# Editing a minibinder against a TlpA family protein

The target is a bacterial TlpA family protein disulfide reductase.

Target sequence: MHLPLQLKIKTLTLLSIFLLFSLGNGEADVQQKAPDFTLGDLSGNTVSLKDYRGQIVLLDFWATWCVPCRKSIPELVELRKKYRNKELVIFGLSIDDPQHYDNKYLLGFKKRLKINYRVLRADEKVIKDYLGIKPAGIPILFIIDRKGRIVDKVIGFVPGEAERSLKKLL

Starting binder: MEELEGLSEEELIRRYIEAQERMGFGGVTPEDVEEVYEEDKDDPDRMKPPEDKDSPMYEAYAAFKALLRRRAR

Co-folded model of the target and the binder:
């Protein structure tokens, strides 16, 4: 035996703790660079996240059938109005199945709910990169700083939490 | 669908909420369902059923469609 038994136990314990931190869902998390993407909006134009360096970016993962997601939308609409002069960008990343809910449907929904920010269609890669293999559920809001780092993640509809986090970056 | 037509509006709303919870969307109230109804009532025929009829998403769809039909009478 190369090491005494007590050192082997301590080494294994430290390795186990490290492995537990590494064995997450594969989701994006705080203090990480935001995974890049290029996604289509509802008009067929593309958006690449990397083009928004220098701006604060809110990414809202949502779907039309998600009731808590619908409750979040008015708050995001008001944040965009309130902070339009502060280099804030909001993207609604829809996880709606495009075979069942096409762009025409989402445009109608955007209009009915008075969504004033761009809606993008999340693809399988961006869902996996941000939400992981087994997503905890939506809505999930990522707050990304001007350097492209995730500085906060809001899980579920939590009134006022997005603005509290946003104000730390202003 | 035949089973849903015999249910009250209160029962349809409860089933919708239960399906939302099985999709991971907890904390949905009857008042929230009323807001969804007000948002969606003008588009009753554009909704497509989810493919998996055994899924909670299909259960939410079916309960909500039954509610729309009941209130349109």

All structures and binding outcomes here come from computed models of the complex, not from measurements.

## 1. F25G+E39D

In the starting design, the first parent, binder Phe25 rests against target Trp65, Cys66, Pro68 and Ile138. Binder Glu39 forms a salt bridge with target Arg70 and also contacts Arg112 and Leu113. After F25G+E39D, does predicted binding go down?

No, it goes up, and this candidate becomes the parent. The binder shifts: its Gly25 only grazes target Pro68, its Met23 gains target Cys66 and Gly137, and its Asp39 pairs with both target Arg70 and Arg112. The shorter acid may suit these arginines, though neither edit is tested alone.

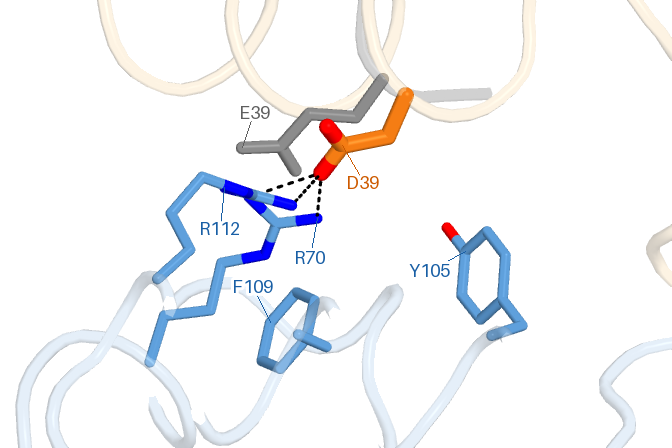
E39D near target Arg70 and Arg112, with the old binder laid onto the new pose (old side chain gray, new orange, target residues blue). The close-ups each come from a single predicted structure, whose polar contacts are dashed; the text counts only contacts that most of the models share.

## 2. G26A+E35T

Binder Gly26 grazes target Lys71 and Phe157, while binder Glu35 just reaches target Arg70. Is G26A+E35T a gain or a loss for binding?

Seemingly a large loss: no reliable complex is predicted, and the parent stays. Such faint contacts explain little, though the loop may need glycine's flexibility.

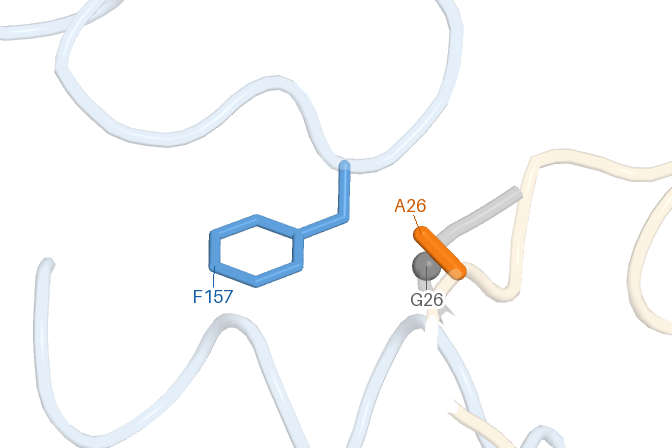
G26A near target Phe157, with the candidate laid onto the parent's pose.

## 3. Y16F+D40H+K48P

Binder Tyr16 hydrogen-bonds to the backbone of target Trp65, binder Asp40 brushes target Tyr101 and Tyr105, and binder Lys48 pairs with target Asp97. Is it correct to say that Y16F+D40H+K48P outperforms the parent?

It is, by a wide predicted margin, and all three edits carry forward. Binder His40 hydrogen-bonds to target Thr64 and nestles among Trp65, Tyr101 and Phe109. Binder Phe16 meets target Val67, and binder Pro48 lies against target Asp97 and His100. A ring probably suits the aromatic cluster better than a carboxylate, but the edits share the credit.

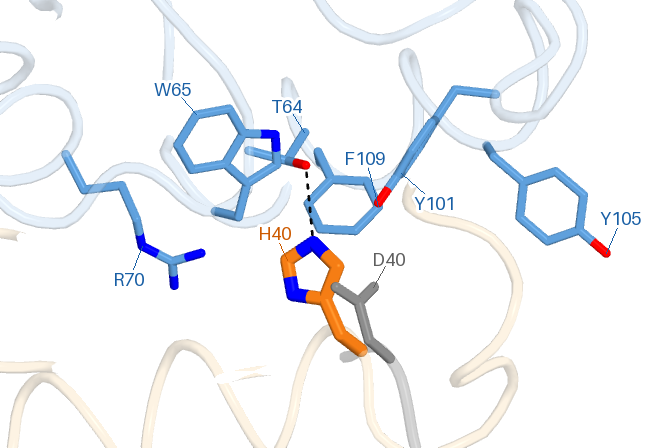
D40H among target Thr64, Trp65, Tyr101 and Phe109.

## 4. V28M+H40Q

Binder Val28, in a loop, touches target Val67, and binder His40, on helix 2, occupies the aromatic cluster. With V28M+H40Q, would the binder hold on more firmly?

No, far less firmly in the prediction, so the parent stays. No dependable pose emerges. Glutamine may be a poor substitute for the ring, or methionine may crowd the loop.

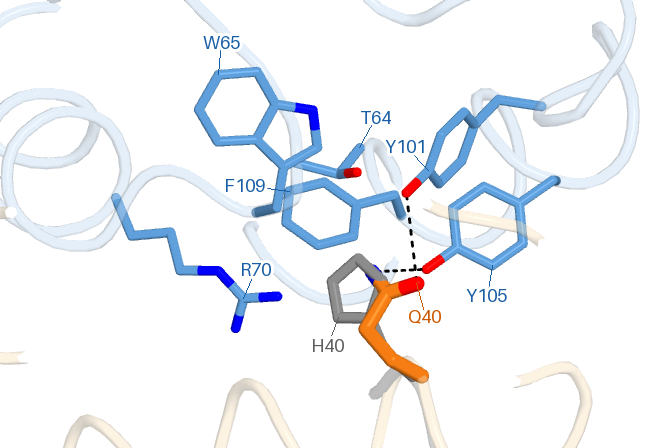
H40Q among target Thr64, Trp65, Tyr101 and Phe109.

## 5. D32E+E35N+R46Q

Binder Asp32 touches target Val67 and pairs with Lys71, and binder Glu35 skims target Arg70. Binder Arg46 hydrogen-bonds to the backbone of target His100 and lies along Tyr101 and Tyr105. Does D32E+E35N+R46Q make the association less stable?

Yes, the modelled association is less stable, and the edits are dropped. Binder Glu32 keeps the salt bridge and Asn35 remains peripheral, but Gln46 retains only its packing against target His100. Losing arginine's reach is a plausible cause.

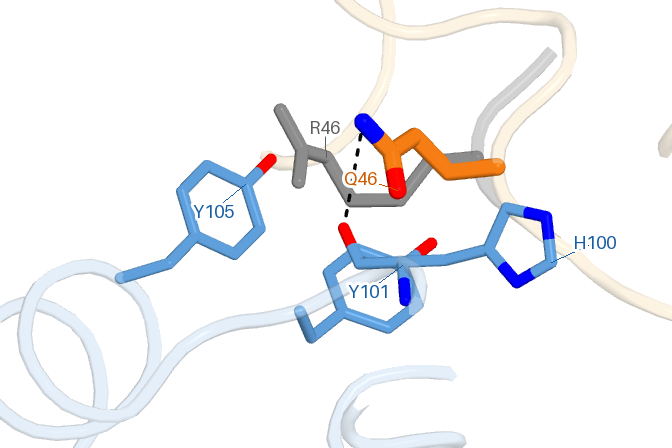
R46Q beside target His100, Tyr101 and Tyr105.

## 6. Q20A+M23Q+V36L

On helix 1, binder Gln20 hydrogen-bonds to the backbone of target Trp65 and Val67, and binder Met23 covers target Trp65, Cys66, Gly137 and Ile138. Binder Val36 touches target Trp65 and Arg70. After Q20A+M23Q+V36L, does predicted binding go down?

Yes, it goes down, and the parent stays. Binder Ala20 loses those hydrogen bonds, Gln23 trades its packing for a bond to the backbone of target Ala136, and binder Leu36 meets target Trp65 and Val67. The helix 1 losses probably outweigh the new contacts.

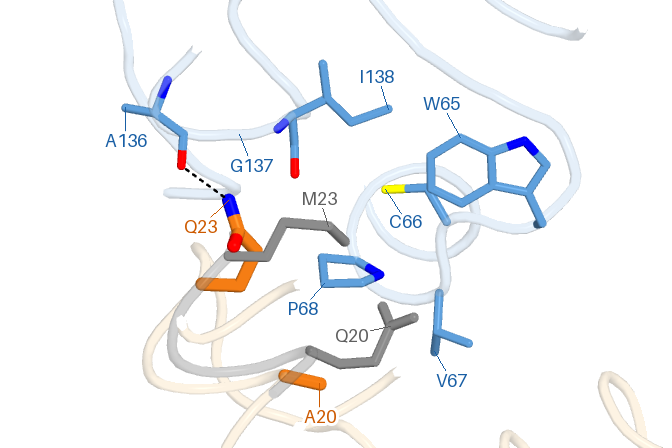
M23Q and Q20A near target Trp65, Val67, Pro68 and Ala136.

## 7. V36I+A60S

Binder Val36 sits on helix 2 against target Trp65 and Arg70, while binder Ala60, on helix 3, makes no lasting contact. Is V36I+A60S a gain or a loss?

A predicted gain, making this the new parent. Binder Ile36 keeps both neighbours and adds target Val67, while binder His40 gains a hydrogen bond to target Tyr101. Binder Ser60 stays off the interface, so isoleucine's extra carbon is the likelier contributor, though it is not tested alone.

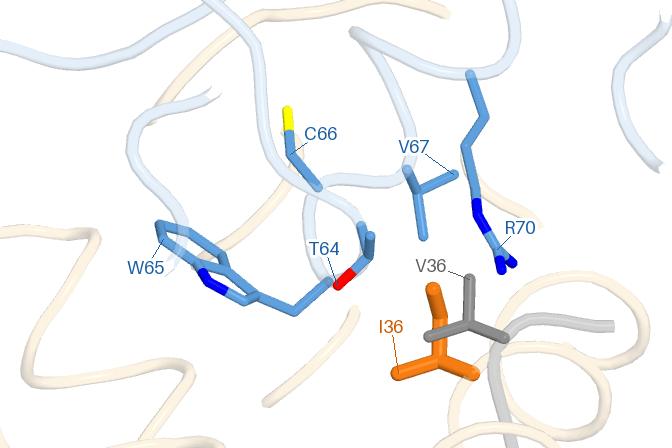
V36I beside target Trp65, Val67 and Arg70.

## 8. Q20Y+M23V+R46L

Binder Gln20 and Met23 hold the target around Trp65, and binder Arg46 spans target His100, Tyr101 and Tyr105. Is it correct that Q20Y+M23V+R46L outperforms the parent?

No, it is predicted to underperform badly and is discarded. The binder finds no convincing placement, perhaps because two hydrogen-bonding side chains and a long nonpolar one go at once.

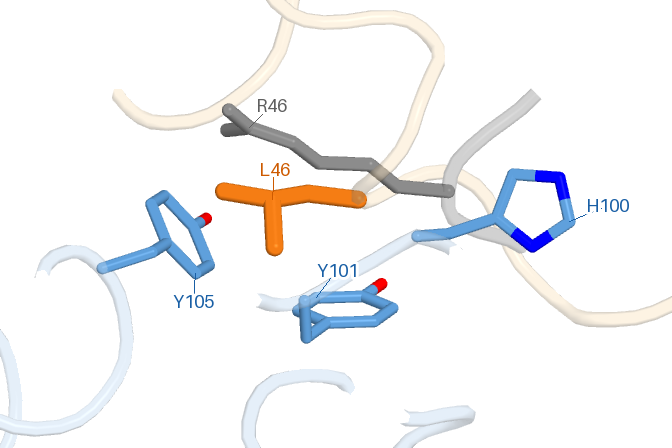
R46L near target His100, Tyr101 and Tyr105, with the candidate laid onto the parent's pose.

## 9. K53R+R70K

Neither the binder's loop residue Lys53 nor its own Arg70, on helix 3, steadily touches the target. Does K53R+R70K make the association less stable?

No, computed stability is about the same, and the parent stays. Both replacements keep their charge and remain off the interface, which probably explains the tie.

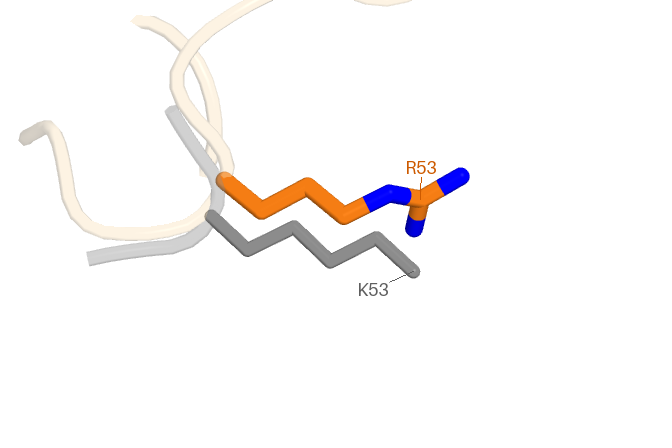
K53R, with no target residue close enough to draw.

## 10. M23H+H40L

Binder Met23 bridges the target loops carrying Trp65 and Ile138. Binder His40 touches target Thr64 and Trp65 and hydrogen-bonds to Tyr101. After M23H+H40L, does predicted binding go down?

Yes, steeply, and neither edit is kept. In a shifted pose, binder His23 touches only target Gly137, binder Leu40 scarcely reaches the aromatic cluster, and binder Gln20 loses its bonds to the target backbone. Two anchors seem to loosen together.

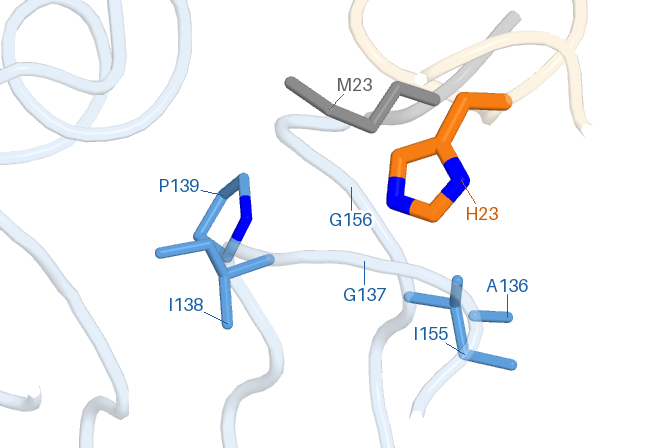
M23H near target Ala136, Gly137 and Ile138, with the old binder laid onto the new pose.

## 11. G24L+D39W

Binder Gly24 shares a backbone hydrogen bond with target Phe157. Binder Asp39 pairs with target Arg70 and Arg112 and contacts Tyr105 and Phe109. Is G24L+D39W a gain or a loss?

A large predicted loss, leaving the parent in place. No trustworthy pose appears. Tryptophan cannot form those salt bridges, and leucine may strain the loop.

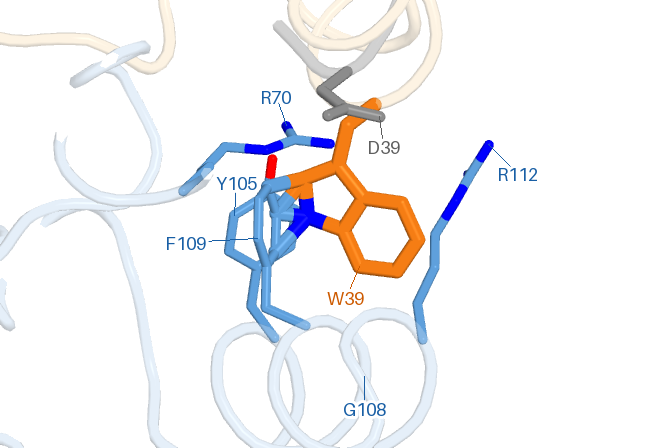
D39W among target Arg70, Tyr105, Phe109 and Arg112.

## 12. G24S+I36F

Binder Gly24 bonds to the backbone of target Phe157, and binder Ile36 fits against target Trp65, Val67 and Arg70. Is it correct that G24S+I36F outperforms the parent?

No, its predicted binding is far poorer, and it is set aside. Binder Ser24 touches target Pro68 instead, binder Phe36 loses target Arg70, and binder Met23 gives up most of its packing. Added bulk at either site may push the methionine away.

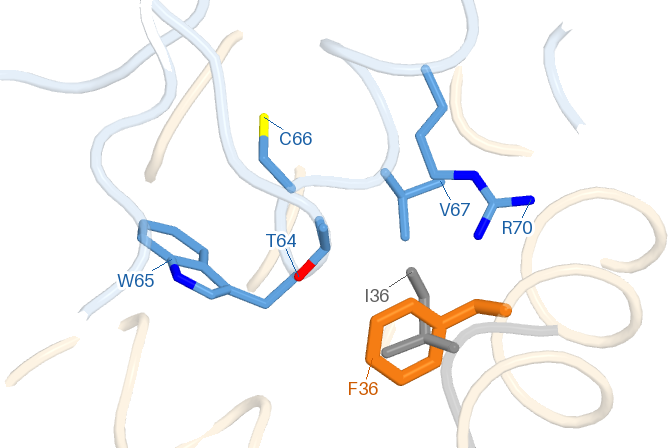
I36F beside target Trp65, Val67 and Arg70.

## 13. M23R+I36H

Binder Met23 and Ile36 both press nonpolar side chains against target Trp65 and its neighbours. With M23R+I36H, would the binder hold on more firmly?

No, the expected hold is much weaker, and the parent stays. There is no reliable pose to inspect, but charged or polar groups probably suit this greasy patch poorly.

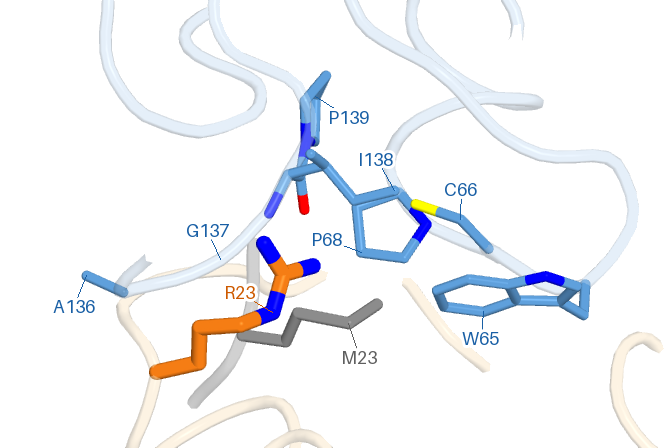
M23R near target Trp65, Cys66 and Ile138, with the candidate laid onto the parent's pose.

## 14. M23L+D32F+M47I

Binder Met23 and Met47 both touch target Trp65, and binder Asp32 pairs with target Lys71. Does M23L+D32F+M47I make the association less stable?

Yes, much less stable in the model, which settles on no credible pose, so the edits are dropped. Phenylalanine cannot keep the salt bridge, and branched side chains may fit less well than flexible methionines.

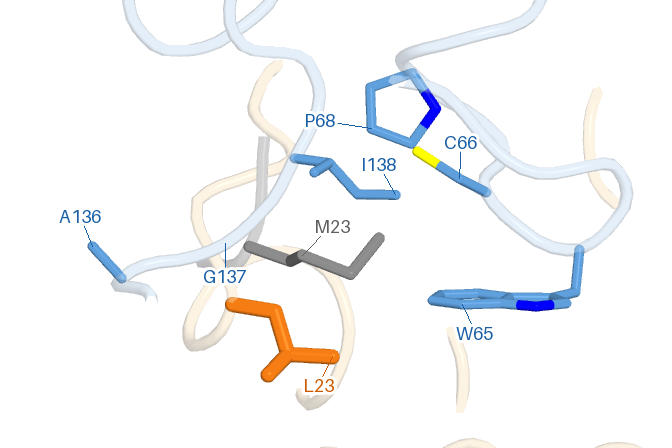
M23L near target Trp65, Cys66, Gly137 and Ile138.

## 15. F16L+K65M

Binder Phe16, on helix 1, now only brushes target Val67, and binder Lys65, on helix 3, has no lasting contact. After F16L+K65M, does predicted binding go down?

No, it goes up, and both edits are kept. Neither new side chain steadily touches the target, so the contacts do not explain the gain.

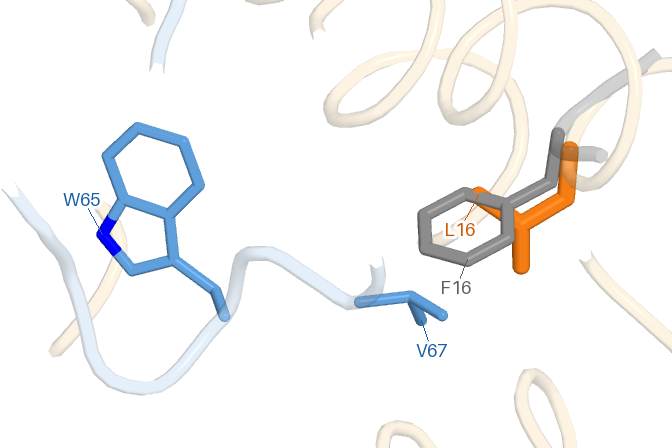
F16L near target Trp65 and Val67.

## What the predictions favor

Candidate 15 is the best overall, with far better predicted binding than the start. It carries Y16L+F25G+V36I+E39D+D40H+K48P+A60S+K65M.

Final binder: MEELEGLSEEELIRRLIEAQERMGGGGVTPEDVEEIYEDHKDDPDRMPPPEDKDSPMYESYAAFMALLRRRAR

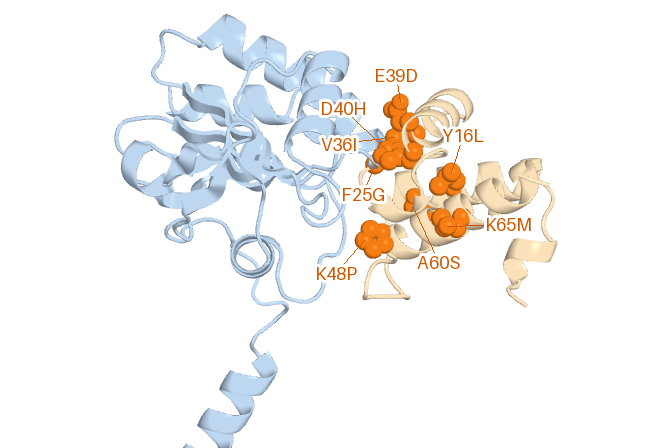
The final complex, with the target pale blue, the binder pale orange and side chains that differ from the start as orange spheres.

Around target Trp65 to Pro68, the predictions favor fitted nonpolar side chains, the binder's Met23 and Ile36, with its Gln20 bonding to the target backbone. They favor binder His40 in the target's aromatic cluster and a long Arg46 along target His100, Tyr101 and Tyr105. Acids complement the basic residues: binder Asp39 faces target Arg70 and Arg112, and binder Asp32 faces target Lys71.

On the binder, the predictions argue against replacing Met23, Gln20, His40 or Arg46, enlarging Gly24 or Gly26, and placing rings at positions 32, 36 or 39. Every candidate combines edits, so each single-position preference remains an inference.